The binder covers a patch of 5-hydroxyisourate hydrolase where strands bearing histidines and leucines meet loops that supply a tyrosine, an arginine and several serines. It is a 78-residue minibinder that faces this surface with its third strand and second helix. All structures and changes in binding described here are computed, and none has been checked by experiment.

Target sequence: MSSIHKSPITCHVLIASLGIPGKEIDVKIEKLDENQFSVLSTSQTNNDGRCPNLLPQDYKVEKGIYRVTFETKEYFEKLGQACFYPYVQIVFEITQPEQHYHIPLLISPYSYTTYRGS

Starting binder: HYDLENKTPEELIEILRRLGEENEGMSVDVRRVGDRVRVVVSYRGELIIDVSNRGSDQPIRGFLIFMAEEVEDFLDNQ

In silico complex, binder last:
């Protein structure tokens, strides 16, 4: 994670059942425009379970509805575990585009939790 | 940043509380009942974290480590 510059929207994945970061999970961020989500960026979580460069640091965030998709089933399949969720999508609304937004995901094979970080 | 590896849940709760005490404007409240813990963090009057683990499905130690990392990350970006 850069100590100086950071994506205006970030995420962080914990494999909560195992207490370890969710490494190498594919992540996609989209924005809703005229009733369709369009892909803004794709990324993959690093060894710490984070996407520090999900969007460019100079990306101009706009008010609107965004969606982050975590490709979680592929991760658990590499461990030989079932996962109830083929993927997880978290839809959120940005009304103050000057703020930083953080989307944490704590996921186990049959449950997940998210909250707004900051 | 604290060394979080090999800490007990009790030590991790103490670390979370110290992060609140050591950083002006931050309030950290951690409440535990059995295998469930709730972490509430505010900064300069704004709520930034309010989350509980789901008990045995989300073991408390891994959950608390994640919370401490989230607070440290937030502080690094202030």
């Amino acid at each position: 994670m850069s100590s100086i510059h950071k994506s205006p929207i970030t995420c962080h994945v914990l494999i909560a059942s195992l207490g370890i970061p969710g490494k190498e999970i594919d992540v996609k961020i989209e924005k809703l425009d005229e009733n369709q989500f369009s892909v803004l960026s794709t990324s993959q979580t690093n060894n710490d379970g984070r996407c520090p460069n999900l969007l460019p640091q100079d990306y101009k965030v706009e008010k609107g509805i965004y969606r982050v998709t975590f490709e979680t089933k592929e991760y658990f399949e590499k461990l030989g575990q079932a996962c109830f969720y083929p993927y997880v999508q978290i839809v959120f609304e940005i009304t103050q585009p000057e703020q930083h937004y953080h989307i944490p995901l704590l996921i186990s094979p049959y449950s997940y939790t998210t909250y707004r970080g900051s | 940043h604290y060394d979080l590896e090999n800490k007990t849940p009790e030590e991790l709760i103490e670390i979370l509380r110290r992060l609140g005490e050591e950083n002006e404007g931050m309030s950290v409240d951690v409440r535990r009942v059995g295998d469930r813990v709730r972490v509430v963090v505010s900064y300069r009057g704004e709520l930034i974290i309010d989350v509980s683990n789901r008990g045995s499905d989300q073991p408390i130690r891994g959950f608390l480590i994640f919370m401490a990392e989230e607070v440290e990350d937030f502080l690094d970006n202030q």

Each variant mutates the parent sequence, meaning the best binder so far, and is compared with it.

## Variant 1

Problem: Would p.Gly62Leu with p.Phe66Asn make a stronger or weaker candidate for binding?

Solution: Far weaker, by prediction. In the parent's helix, Phe66 rests against target His12, Leu14, Pro104 and Leu106, while Gly62 grazes Leu14 and Gly19. The variant has no reliable placement. Lost aromatic packing or crowding by leucine could be responsible.

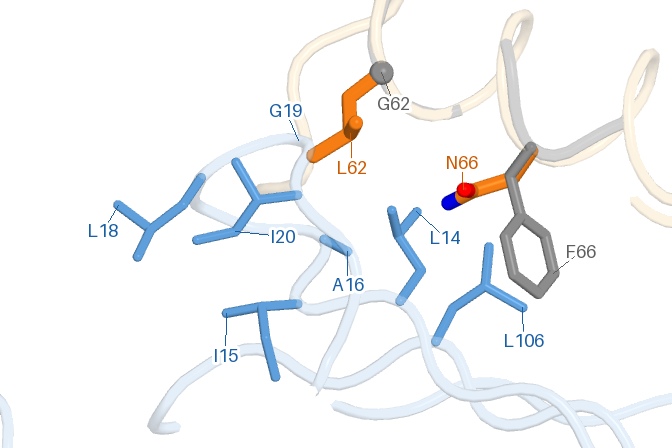
p.Phe66Asn and p.Gly62Leu overlaid on the parent's pose, with old side chains gray, new ones orange and target residues, including Leu14, Gly19 and Leu106, blue. The close-ups each come from a single predicted structure, whose polar contacts are dashed; only those that persist from model to model count as bonds in the text.

## Variant 2

Problem: Would p.Leu47Pro tighten or loosen the grip?

Solution: Tighten it greatly, in the model, and this becomes the parent sequence. Neither residue at this third-strand position steadily touches the target. Elsewhere, binder Pro59 gains packing against target Leu18 and Gly19, and binder Gln58 switches its hydrogen bond from Thr113 to Ser108. Binder Ile48 and Asp57 lose contacts. The benefit is presumably indirect.

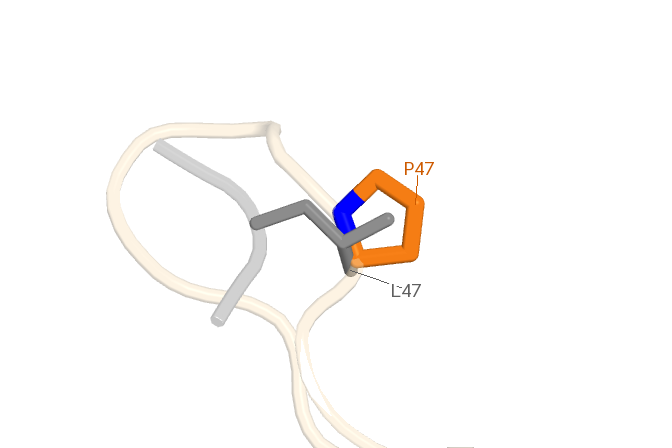
p.Leu47Pro, with no target residue near enough to draw.

## Variant 3

Problem: Suppose someone swapped in p.Ile49Asn and p.Glu70Gly. Would that be an upgrade?

Solution: No, a large predicted downgrade. The parent's strand residue Ile49 leans on target Tyr115, and its helix residue Glu70 hydrogen-bonds to target His12, His102 and Tyr115. With both replaced, no dependable complex emerges.

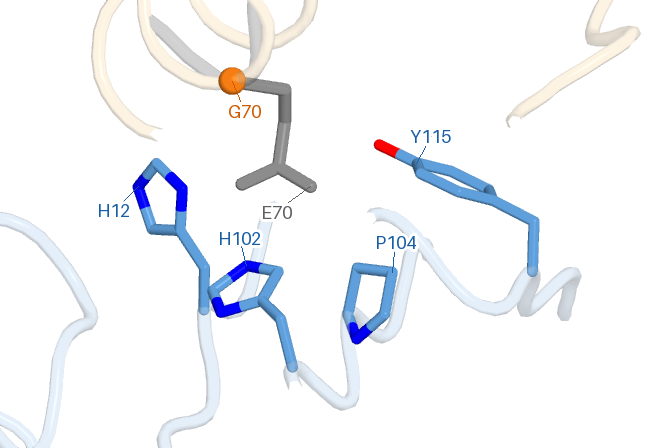
p.Glu70Gly overlaid on the parent's pose, beside target His12, His102 and Tyr115.

## Variant 4

Problem: Is a binder carrying p.Phe63Arg and p.Glu70Met stronger or weaker?

Solution: Much weaker, the prediction suggests, and its position is uncertain. Arginine puts a charge where the helix's Phe63 meets target Leu106, and methionine cannot reproduce Glu70's hydrogen bonds. Either could hurt.

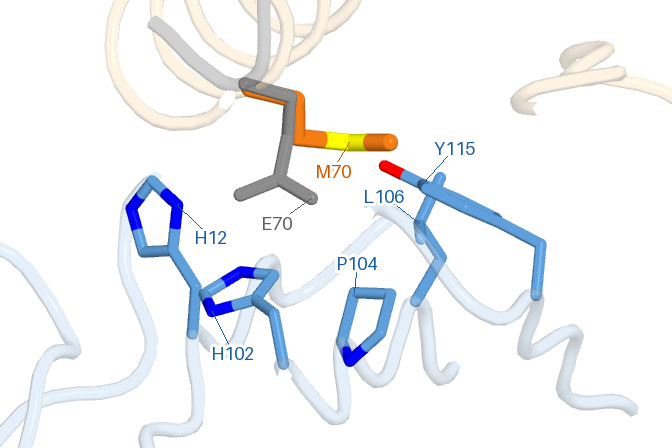
p.Glu70Met overlaid on the parent's pose, near target His12, His102 and Tyr115.

## Variant 5

Problem: Do p.Arg54Met and p.Glu70Asp tighten or loosen the hold?

Solution: They loosen the modelled hold sharply. On the strand, Arg54 only brushes target Thr113, and methionine makes no lasting contact. Asp70 keeps the hydrogen bonds but loses glutamate's packing against target His12 and Tyr115. Side-chain length may therefore matter, although the two mutations' effects cannot be separated.

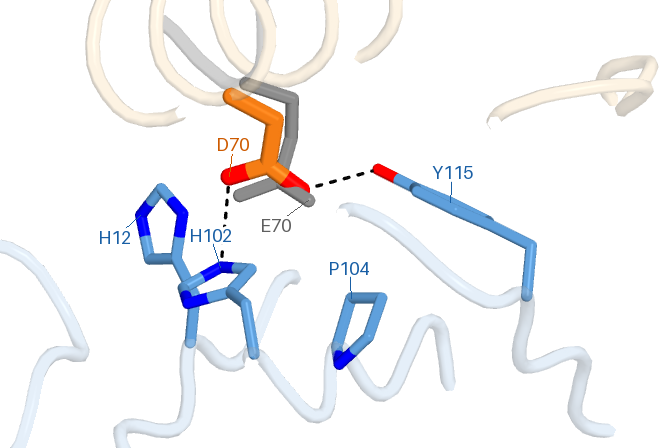
p.Glu70Asp with target His12, His102 and Tyr115.

## Variant 6

Problem: Would p.Val51Ala be an upgrade for binding?

Solution: No, more of a wash as computed, so the parent stays. Alanine still reaches target Tyr115 from the strand, which may explain the tolerance. Elsewhere, binder Asp76 loses contact with target Ile4.

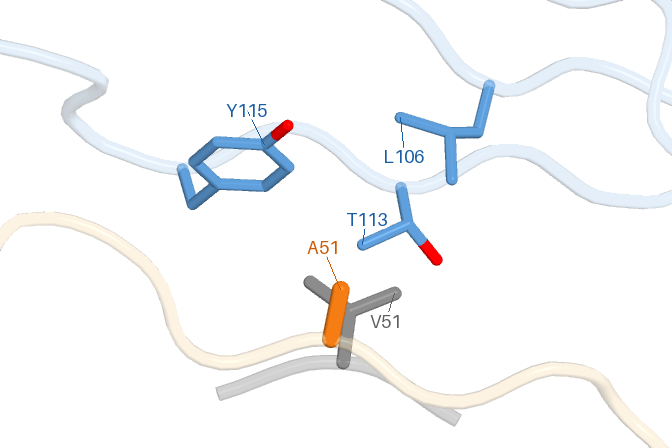
p.Val51Ala with target Leu106, Thr113 and Tyr115.

## Variant 7

Problem: Would p.Ile49Arg with p.Phe66Trp give a stronger or weaker candidate?

Solution: A far weaker one is predicted, with no trustworthy bound arrangement. The parent's Ile49 touches target Tyr115, and its Phe66 nestles against His12, Val13, Leu14 and Leu106. Tryptophan may be too bulky, or arginine may suit the strand poorly.

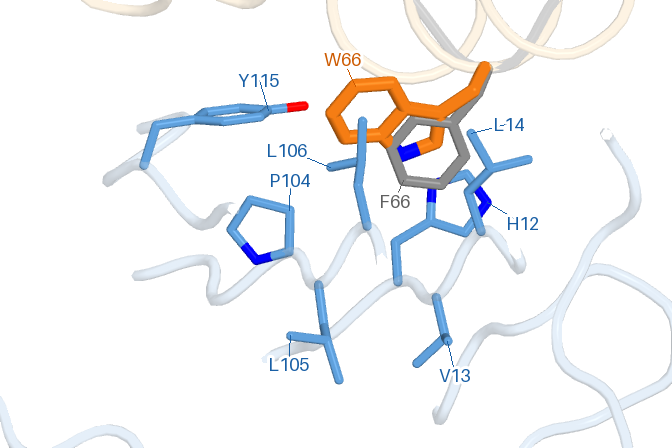
p.Phe66Trp overlaid on the parent's pose, near target His12, Val13, Leu14 and Leu106.

## Variant 8

Problem: Would p.Glu70Thr and p.Asp76Leu tighten or loosen the grip?

Solution: Loosen it greatly, according to a model that cannot place the binder securely. Threonine is probably too short for Glu70's partners. The parent's Asp76, further along the helix, touches target Ile4 and makes a backbone hydrogen bond to His5, so its replacement may also contribute.

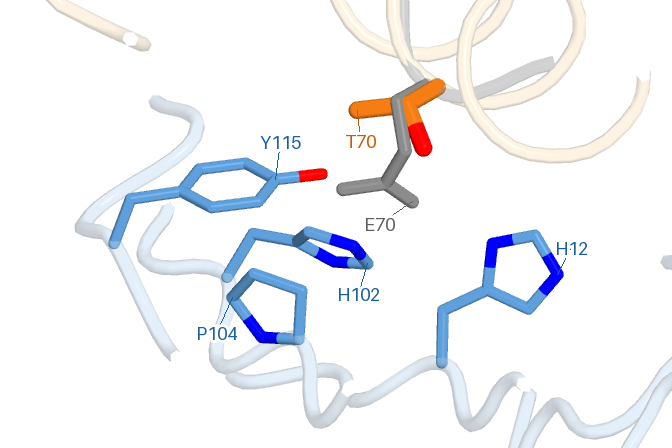
p.Glu70Thr overlaid on the parent's pose, beside target His12, His102 and Tyr115.

## Variant 9

Problem: Suppose p.Gln58Tyr and p.Glu70Asn go in together. Is that an upgrade?

Solution: No, a steep computed downgrade, without a convincing docked structure. In the parent's helix, Gln58 contacts target Ala16 and hydrogen-bonds to Ser108. Tyrosine may not fit there, while asparagine lacks Glu70's reach and charge.

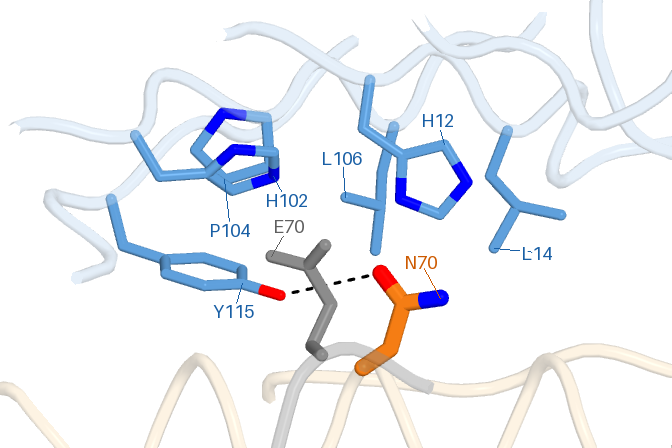
p.Glu70Asn with target His12, His102 and Tyr115.

## Variant 10

Problem: Does p.Glu70Tyr alone make a stronger or weaker candidate?

Solution: Far weaker, by prediction. Tyrosine lies against target Tyr115, but the hydrogen bonds to His12, His102 and Tyr115 disappear, and the binder sits differently. Ring packing apparently cannot replace that polar network.

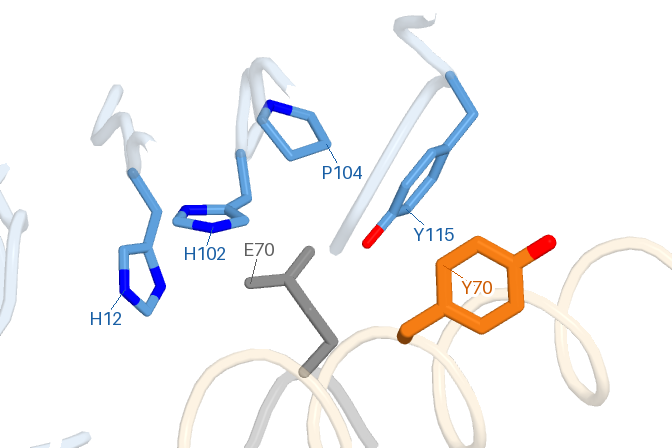
p.Glu70Tyr with target His12, His102 and Tyr115.

## Variant 11

Problem: Would p.Ile48Val and p.Pro59Ile tighten or loosen the hold?

Solution: Tighten it, as modelled, and both enter the parent sequence. Strand position 48 still only skims target Tyr115 and Arg116. In the helix, Ile59 covers target Ser17 and Leu18, whereas proline covers Leu18 and Gly19.

Binder Asn53 gains packing and a hydrogen bond to the backbone of target Ala16, and binder Phe63 reaches Leu14, while binder Gln58 and Met67 lose contacts. A better fit along this target loop is plausible, but neither mutation can take sole credit.

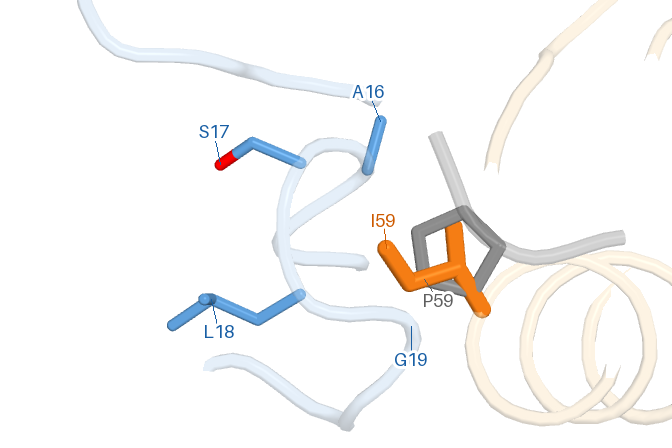
p.Pro59Ile with target Ala16, Ser17, Leu18 and Gly19.

## Variant 12

Problem: Is swapping in p.Glu70Phe an upgrade?

Solution: No, a major predicted downgrade. Phenylalanine touches target Tyr115 but cannot make glutamate's hydrogen bonds. The binder shifts, its Phe66 gaining contacts while its Ile49 and Val51 leave Tyr115 and its Phe63 leaves Leu14. The new packing seemingly fails to compensate.

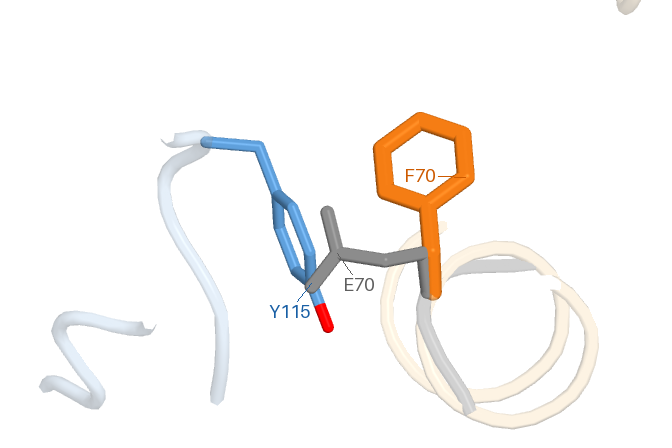
p.Glu70Phe beside target Tyr115, with the parent overlaid on the new pose.

## Variant 13

Problem: Would p.Arg31Glu with p.Ile59Thr be stronger or weaker?

Solution: Neither; predicted binding seems equivalent, and the parent stays. Position 31, on the first strand, has no steady target contact with either charge. Thr59 gives up target Ser17 but retains Leu18, perhaps because it is branched like isoleucine.

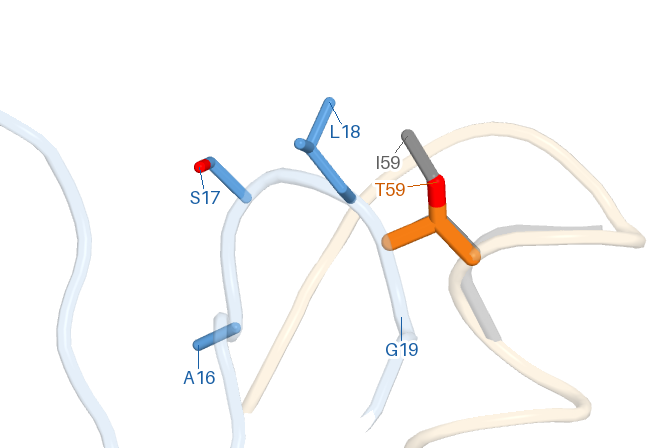
p.Ile59Thr with target Ser17 and Leu18.

## Variant 14

Problem: Do p.Ile59Val and p.Glu70Arg tighten or loosen the grip?

Solution: They are expected to loosen it greatly. Val59 preserves contact with target Ser17 and Leu18. Arg70 still hydrogen-bonds to target His12 and His102, but loses Tyr115 and brings positive charge close to target Arg50. That makes arginine the likelier cause, though it is not tested alone.

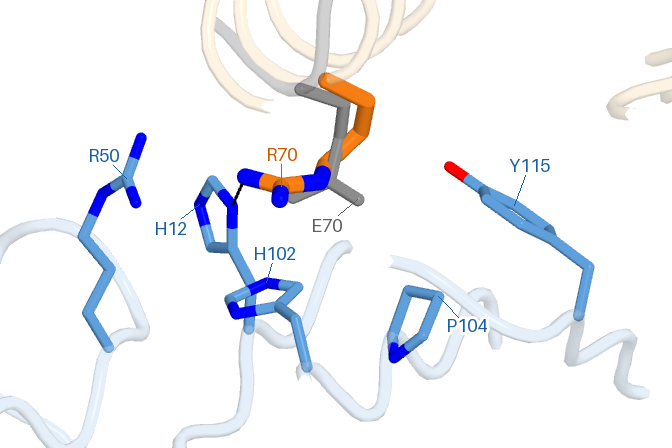
p.Glu70Arg with target His12, Arg50, His102 and Tyr115.

## Variant 15

Problem: Suppose someone introduced p.Asn77Lys. Would binding improve?

Solution: No, the prediction is a wash, and the mutation is not kept. Near the helix's end, Asn77 hydrogen-bonds to target His5 and the backbone of Ser118. Lysine loses those bonds but lies against His5 and His100, which may offset the loss.

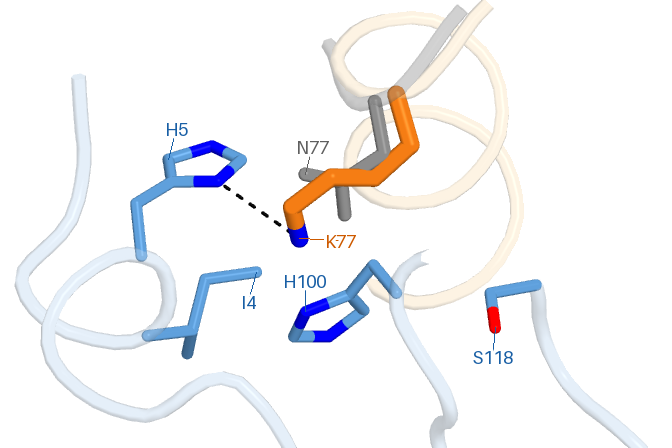
p.Asn77Lys with target His5, His100 and Ser118.

## Variant 16

Problem: Would p.Val40Lys and p.Val48Ile yield a stronger or weaker candidate?

Solution: Neither, by computation, so the parent stands. Position 40, on the second strand, makes no steady target contact either way. Restored Ile48 grazes target Tyr115 and Arg116 just as valine does. This hints that position 59 matters more to the gain in variant 11.

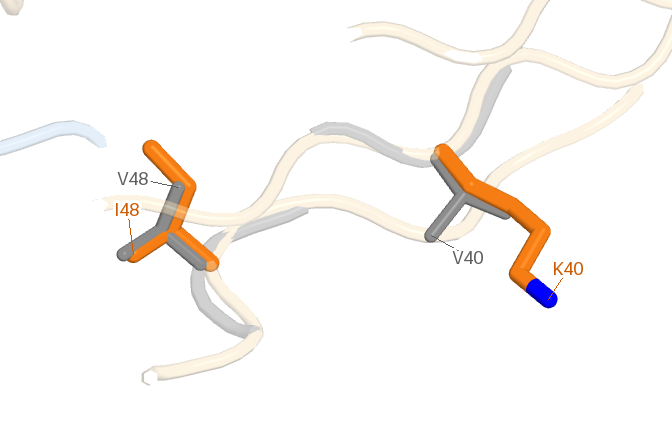
p.Val48Ile and p.Val40Lys, with no target residue near enough to draw.

## Variant 17

Problem: Would p.Phe74Leu tighten or loosen the hold?

Solution: Likely neither, in the model, and the parent is retained. The helix's Phe74 rests on target Ser118, which leucine hardly reaches. That contact appears to contribute little.

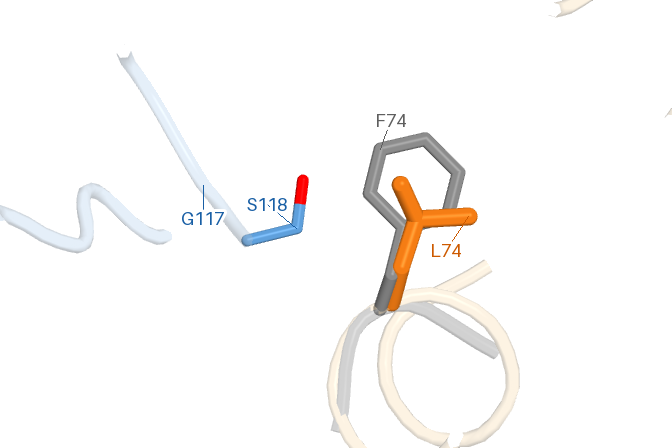
p.Phe74Leu with target Gly117 and Ser118.

## What this target wants

The best design is variant 11, which carries p.Leu47Pro, p.Ile48Val and p.Pro59Ile. Its interface is confidently modelled, and it is predicted to be far better than the start.

Final sequence: HYDLENKTPEELIEILRRLGEENEGMSVDVRRVGDRVRVVVSYRGEPVIDVSNRGSDQIIRGFLIFMAEEVEDFLDNQ

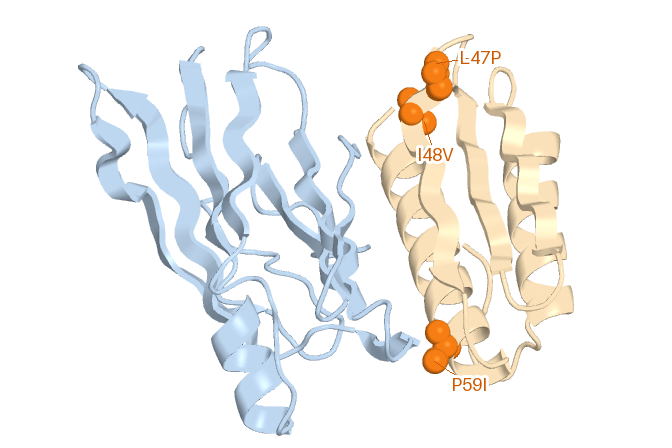
The final complex, with the target pale blue, the binder pale orange and side chains that differ from the start as orange spheres.

Above all, the predictions favor glutamate at binder position 70, apparently for the reach and chemistry to engage target His12, His102 and Tyr115 together. Every variant replacing it fares far worse, including those that change nothing else.

Around it, they favor nonpolar packing: binder Phe63 and Phe66 over target Leu14 and Leu106, and binder Ile49 against Tyr115, although these positions are only tested in paired mutations. The preferred design also has proline at 47, a branched side chain at 59 against target Leu18, and a salt bridge from binder Asp73 to target Arg50 that no mutation probes.

Binder positions 51, 74 and 77 tolerate the substitutions tried. The predictions argue against shortening Glu70, making it nonpolar or aromatic, or reversing its charge near target Arg50, and, more tentatively, against polar or oversized side chains in the neighboring hydrophobic patch.